# Minibinder on an actinobacterial winged helix-turn-helix regulator

## The starting design and how it sits

The target is a winged helix-turn-helix transcriptional regulator from Actinomycetota, a class of protein that typically binds DNA. The sequence used here may be one domain of it.

Target sequence: MTARDHDAVFQALADPTRRTLLRALSASGPSTLAELSSGVPMSRQAVSKHLALLQDAGLVVGRGEVRGRRYELTPAPLADALGWMVDVGAGWDDRLARLKVQVEARRR

The binder is a 69-residue minibinder built from three helices.

Starting design: MKLSDEELEEVIKEPMERYKRGEISFYDAMAAVKANARKKLPEDMAAGLIAAIDLGIDFMQQAEEEENQ

Here is the predicted structure of the unmutated complex.
Amino acid sequence: MTARDHDAVFQALADPTRRTLLRALSASGPSTLAELSSGVPMSRQAVSKHLALLQDAGLVVGRGEVRGRRYELTPAPLADALGWMVDVGAGWDDRLARLKVQVEARRR
Amino acid sequence: MKLSDEELEEVIKEPMERYKRGEISFYDAMAAVKANARKKLPEDMAAGLIAAIDLGIDFMQQAEEEENQ
Repeated sequence: MTARDHDAVFQALADPTRRTLLRALSASGPSTLAELSSGVPMSRQAVSKHLALLQDAGLVVGRGEVRGRRYELTPAPLADALGWMVDVGAGWDDRLARLKVQVEARRR
Repeated sequence: MKLSDEELEEVIKEPMERYKRGEISFYDAMAAVKANARKKLPEDMAAGLIAAIDLGIDFMQQAEEEENQ
């Protein structure tokens, strides 16, 4: 119904650094703070703050003890945001399922 | 970041209504949402919305490709 339920996702992704971190997690899978920090020109402390903002939006979860903590992308809020856009005009389950088939057959 | 009722209507609702009516595909509707966002929203709001669309679609496609191997 309202954009406010998904606004946190959009706000979290407005920052290019947070987009870079998410793309890195998508490409590499679960990663430590050290591994993520090696891919960007910023301190571990700064990267940790970005990860906390992504975690607040539900896009990332940290697993394990602080010392060995691995961060992984949790894509459910992205799927929810797409479904919300569809729900503004249509039933999301049916339309999204048809899109998956249509995208898979895109080679057509 | 806050989308007004007018922004929702102009950026998201109209393309999705066309998709709901079967006039355009889901992908075409999302492309229209992205184009509208670029025209009508502040740059940072547009970037966030576009990224959510692109990343969401990428994850859906990635999952389907893995199943087809």

All structures and outcomes on this page are computed; none has been measured.

In the modelled complex, all three binder helices touch the target. Binder helix 1 runs along target residues W84 to A90: L8 and I12 lie against W84, I12 also reaches M85 and V88, K13 rests on V88, M16 covers M85 and V86, and E17 and K20 sit by G89. Helix 2 contributes F26, against V86 and L99, and M30, against L82 and M85. Helix 3 places L49, A51, A52, I53, L55 and F59 over a surface made of F10, L13, R19, R23, P75, L78, L82 and M85. At the binder's N-terminus, M1 leans on F10. Most of this contact is hydrophobic, with target arginines at its border.

## Helix 2 and helix 3 over the hydrophobic floor

The first mutant is M30->F + A47->D, and the calculation favors it: the modelled interaction gets stronger. M30, on binder helix 2, lies against target L82 and M85. F30 keeps both and adds V86. On helix 3, A47 only grazes L13 and R19, and D47 does little more, adding a light touch on A14. M1 loses F10. A broad aromatic ring plausibly suits this greasy floor, but the two mutations are not separated. Both carry forward.

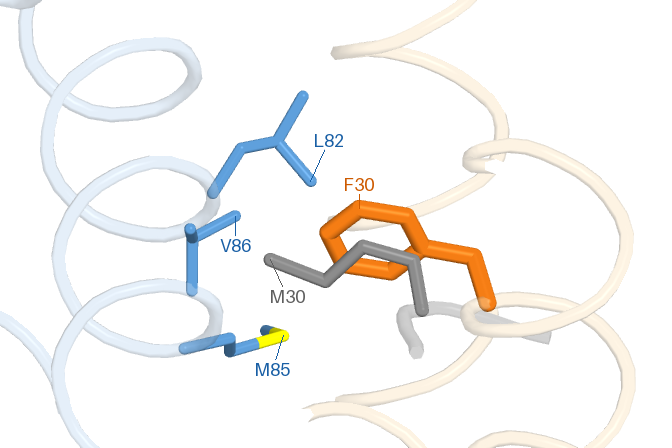
Close-up of M30->F with target residues L82, M85 and V86; the old side chain is gray, the new one orange and the target blue. In every panel, a dashed line is a polar contact in that particular model; the text follows the consensus of the predictions, so the two can differ.

The next mutant, I12->S + F59->M, makes the modelled interaction much weaker than in the best design so far. On helix 1, I12 fills the space between target W84, M85 and V88, while S12 just brushes M85 and G89. On helix 3, M59 keeps the contacts of F59 with L73 and P75. M16 also lets go of M85, L55 of L13, and Q62 loses its hydrogen bond to S26. A small polar serine probably cannot replace isoleucine's greasy contact, though the share of F59->M stays unknown. Neither mutation is kept.

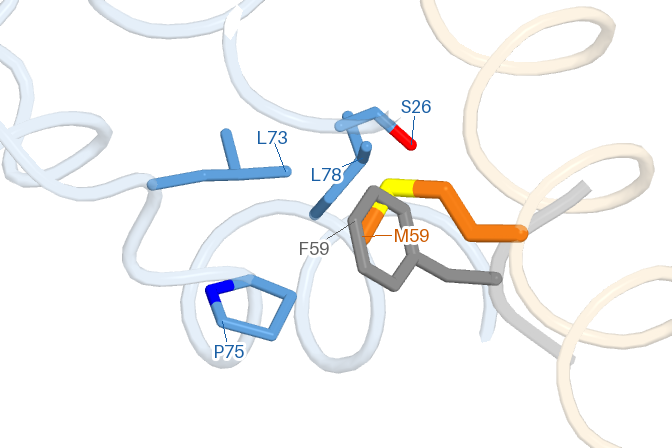
Close-up of F59->M with target residues S26, L73, P75 and L78.

## Helix 1 beside V88 and G89

E17->K, a single mutation on helix 1, is computed to be favorable and gives a new best design. E17 rests against target G89, and so does K17, so the direct contact hardly changes even though the charge flips. M1 settles back onto F10. These contacts do not really explain the gain, but since the mutation is alone, the gain belongs to it. K17 carries forward with F30 and D47.

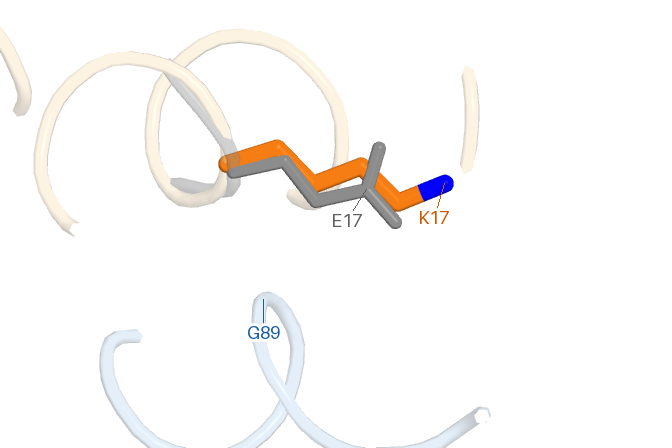
Close-up of E17->K beside target residue G89.

M16->L + A51->S is disfavored by the calculation. L16, on helix 1, covers the same target residues as M16, M85 and V86. S51, on helix 3, stays against L13 and R19 as A51 does, and even adds a hydrogen bond to R19. On paper nothing is lost, so the contacts do not account for the weaker result. The best design so far keeps M16 and A51.

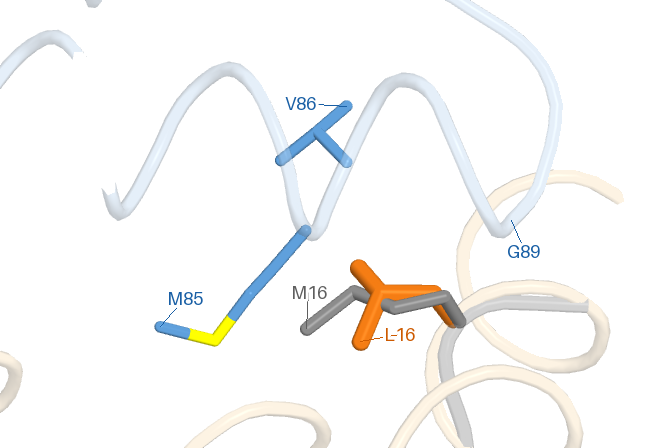
Close-up of M16->L, with the old binder laid onto the new pose, near target residues M85, V86 and G89.

K13->M + L49->G also weakens the modelled interaction. K13, on helix 1, lies against target V88 with its positive charge near that of R95. M13 removes this like-charge pair and gains W92. On helix 3, L49 spans F10 and M85, whereas G49 merely grazes F10. L55 drops L13, while D54 picks up a salt bridge with R23. Glycine has no side chain with which to fill the space, which may outweigh the gains elsewhere. Both mutations are dropped.

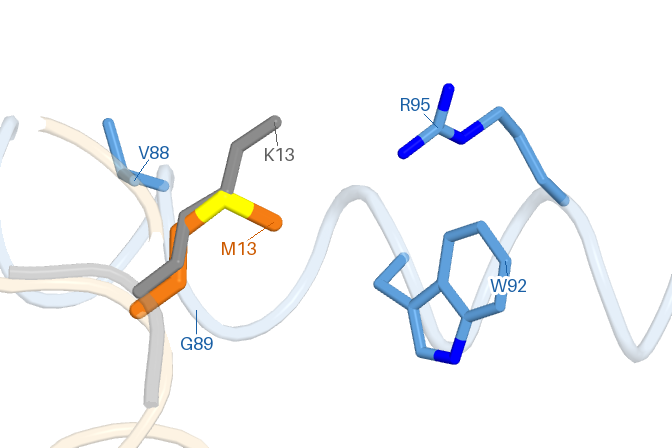
Close-up of K13->M with target residues V88, G89, W92 and R95.

## Helix 3 facing L13, R19 and A14

A51->N + D58->G is computed to be unfavorable. A51 sits against target L13 and R19; N51 holds R19 but loses L13. D58 has no steady partner on the target in this model, and neither does G58. Elsewhere M60 reaches L99 and E66 forms a salt bridge with R106, without rescuing the result. Asparagine is larger and more polar than alanine, perhaps a poor match for L13. The best design so far is unchanged.

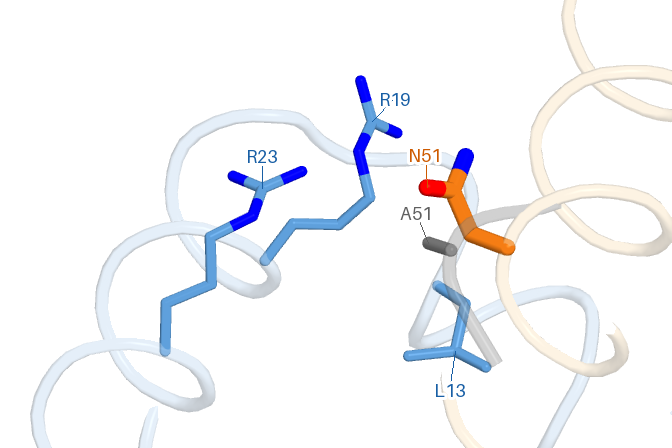
Close-up of A51->N with target residues L13, R19 and R23.

K13->N + G48->M weakens the modelled interaction by a large margin. N13 only skims target V88 and G89, where K13 has a firm contact with V88. On helix 3, G48 lies lightly over F10, L13 and A14, and M48 presses against F10 and A14. Around them, I12 loses V88 and L55 loses L13, while M16 gains G89. One reading is that the bulk of methionine disturbs a close fit at position 48, but K13->N may share the blame. Neither stays.

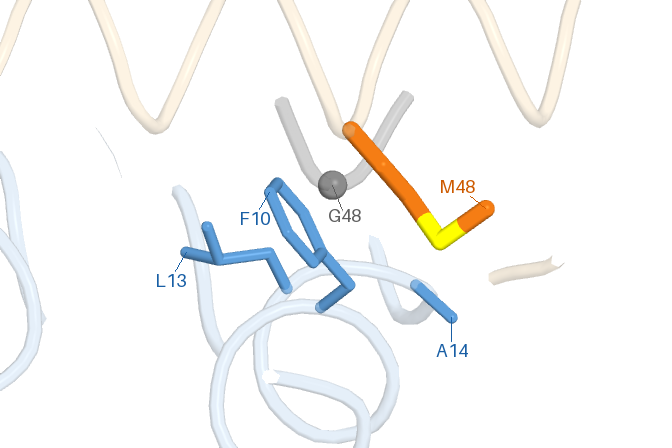
Close-up of G48->M with target residues F10, L13 and A14.

## Helix 1 between W84 and G89

I12->F, tried alone, is strongly disfavored by the calculation. F12 touches the same three target residues as I12: W84, M85 and V88. The visible change is next door, where M16 trades M85 for G89. The phenylalanine ring is bulkier than isoleucine and may shift its neighbor, so matching the contact list is not enough here. I12 remains.

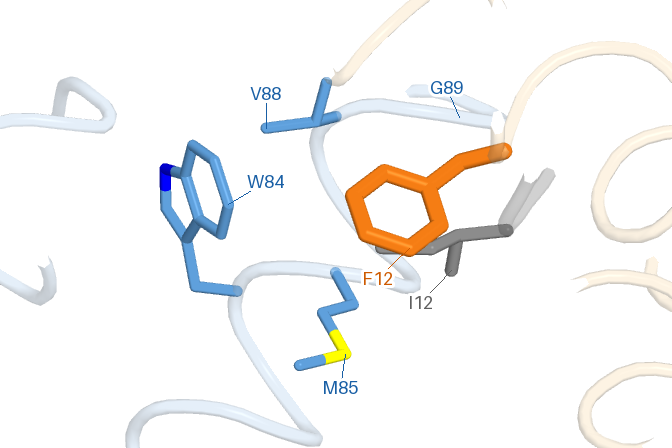
Close-up of I12->F with target residues W84, M85, V88 and G89.

With K13->E + M16->V, the modelled interaction again becomes far weaker. E13 still leans on target V88 and no longer crowds R95 with like charge. V16, however, sits on G89 and abandons the M85 and V86 contacts of M16. Y19 gains a hydrogen bond to D93, F26 gains D93 and L96, and M1 loses F10. Valine is shorter than methionine, which fits the lost reach, though the pair cannot be untangled. The best design so far keeps K13 and M16.

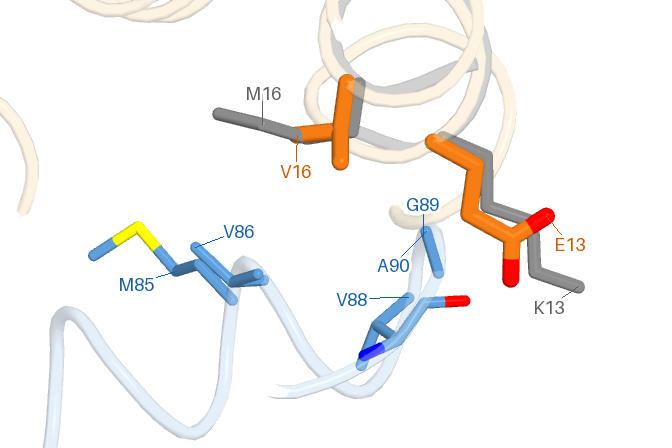
Close-up of M16->V and K13->E, with the old binder laid onto the new pose, near target residues M85, V86, V88, G89 and A90.

## Helix 3 between F10 and R23

L49->I + A52->P is computed to be very unfavorable. L49 bridges target F10 and M85; I49 touches only M85, and lightly. P52 holds the F10 contact of A52 and adds L13. D47 now forms a salt bridge with R19, but on helix 1 L8 comes away from W84. Proline tends to disrupt a helix from within, a likely problem in the middle of helix 3, though L49->I could also contribute. Both are discarded.

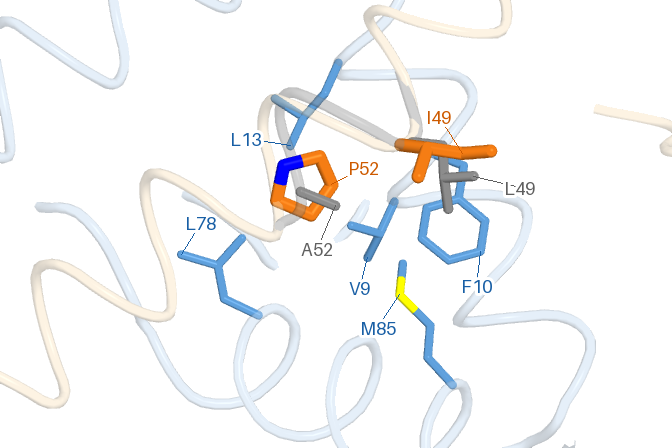
Close-up of A52->P and L49->I with target residues V9, F10, L13, L78 and M85.

L55->A, a single mutation, weakens the modelled interaction. In the best design so far L55 nestles among target L13, L22, R23 and L78; A55 retains only L78. D47 again finds a salt bridge with R19, yet the result is still worse. The simplest inference is that alanine is too small to cover this hydrophobic patch. L55 stays.

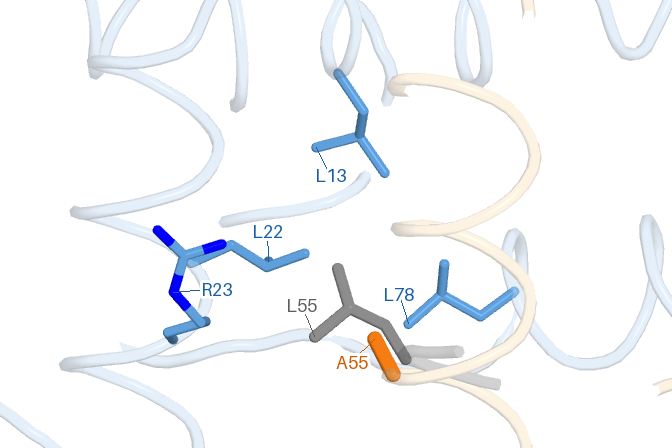
Close-up of L55->A with target residues L13, L22, R23 and L78.

F30->R + A51->E is heavily disfavored by the calculation. The model does not settle on a reliable arrangement, so no new contacts can be read. Beforehand, F30 covers target L82, M85 and V86, and A51 lies on L13 and R19. Glutamate near R19 might look attractive by charge, but arginine at position 30 puts a charge against a greasy surface, a plausible cost. The two effects remain mixed, and neither mutation is kept.

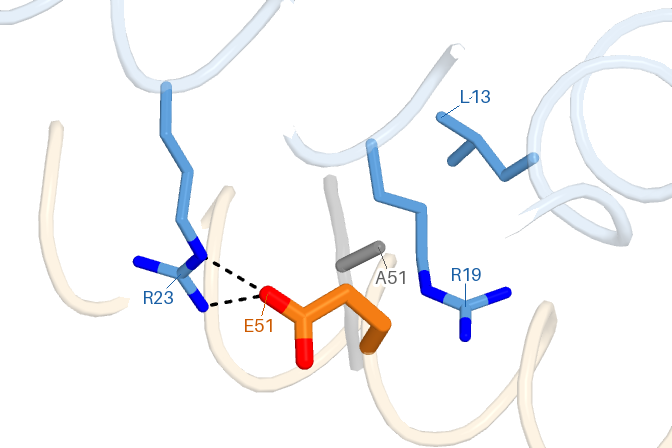
Close-up of A51->E with target residues L13, R19 and R23.

## Helix 2 over L82, M85 and V86

F30->L + G56->Y brings another large loss in the modelled interaction, and again no trustworthy arrangement emerges. F30 spans target L82, M85 and V86; leucine is still hydrophobic but offers less surface. On helix 3, G56 only brushes L78 and L82, so a bulky tyrosine there may have no room. Which mutation matters more is unknown. F30 and G56 remain.

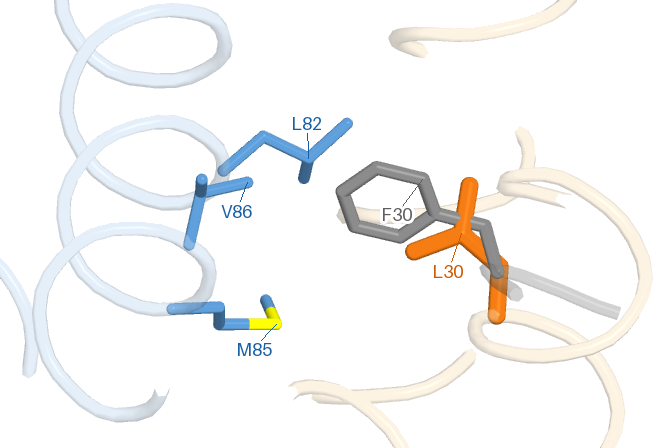
Close-up of F30->L with target residues L82, M85 and V86.

## The N-terminus and the start of helix 3

M1->S + D44->K is favored by the calculation and becomes the new best design. M1 rests on target F10, and its backbone hydrogen-bonds to D7. S1 gives up both, leaving faint touches on D7 and Q11. On helix 3, K44 brushes A14 just as D44 does. K2 also moves away from the like charge of R4. Contact is lost overall, so the contacts do not explain the improvement, and neither mutation can claim it alone. Both carry forward, joining F30, D47 and K17.

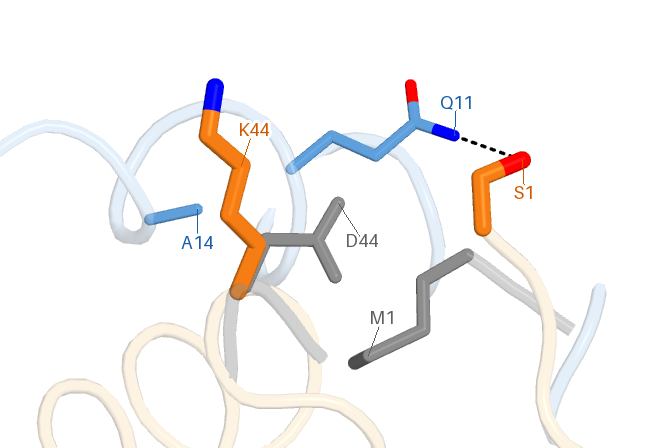
Close-up of M1->S and D44->K, with the old binder laid onto the new pose, near target residues Q11 and A14.

G48->K, by itself, makes the modelled interaction much weaker. K48 presses on target F10, L13 and A14, which G48 only grazes. Meanwhile L55 loses L13 and L8 loses V88. As with methionine at this position, more local contact comes with a poorer result, which suggests that a side chain here costs fit elsewhere. G48 stays.

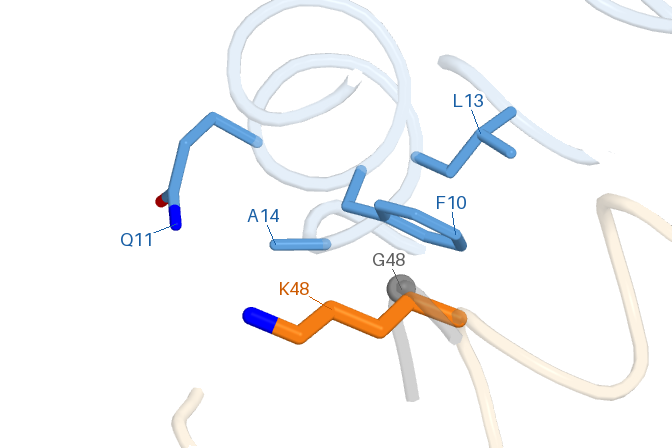
Close-up of G48->K with target residues F10, Q11, L13 and A14.

## The outer ends of helix 1 and helix 3

K20->F + Q62->R leaves the modelled interaction about where it was. K20, on helix 1, lies against target A90; F20 spreads over V86, G89 and A90. On helix 3, R62 keeps the hydrogen bond of Q62 to S26 and adds one to the S26 backbone. The added contacts bring no computed benefit, and nothing in the modelled interface shows why. The best design so far stands.

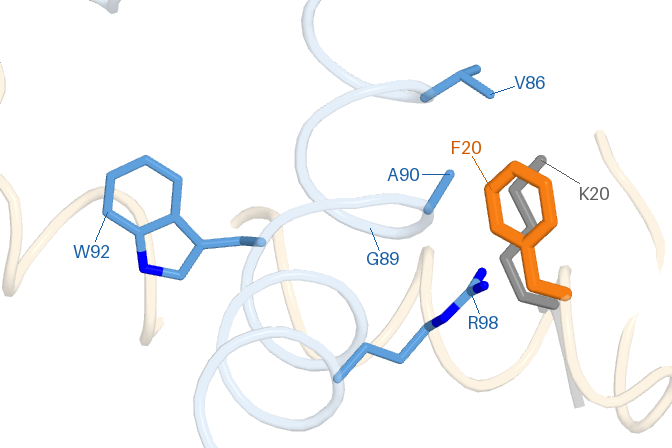
Close-up of K20->F with target residues V86, G89, A90, W92 and R98.

## The final design

The overall best is the starting design with M30->F, A47->D, E17->K, M1->S and D44->K. Its modelled interaction is far stronger than that of the start, and its predicted interface is confident. It also shows a salt bridge from D58 to target R23 and a hydrogen bond from Q62 to S26.

Final design: SKLSDEELEEVIKEPMKRYKRGEISFYDAFAAVKANARKKLPEKMADGLIAAIDLGIDFMQQAEEEENQ

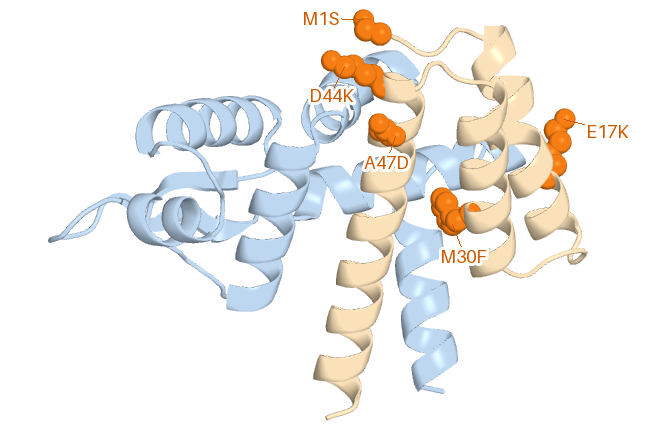
The whole final complex, with the target pale blue, the binder pale orange and the side chains that differ from the start shown as orange spheres.

## What this target wants from a binder

The predictions favor a hydrophobic core with well-matched shapes. On helix 1, position 12 wants isoleucine: phenylalanine alone is much worse, and serine fails in a pair. M16 is best left in place, since leucine and valine both came with losses, though never alone. K13 also did better than methionine, asparagine or glutamate, again only in pairs. Lysine at 17 is the clearest gain, even without a contact that explains it.

On helix 2, position 30 favors a large aromatic side chain over L82, M85 and V86; leucine and arginine both came with large losses, in pairs.

On helix 3, L55 should stay large and greasy, and G48 should stay bare. Small A51 did better than serine, asparagine or glutamate, and L49 better than glycine or isoleucine, all with partner mutations. Proline at 52 looks risky.

Above all, avoid judging a mutation by added contacts alone. Several mutants gained a salt bridge, a hydrogen bond or more surface and were still predicted to bind less well.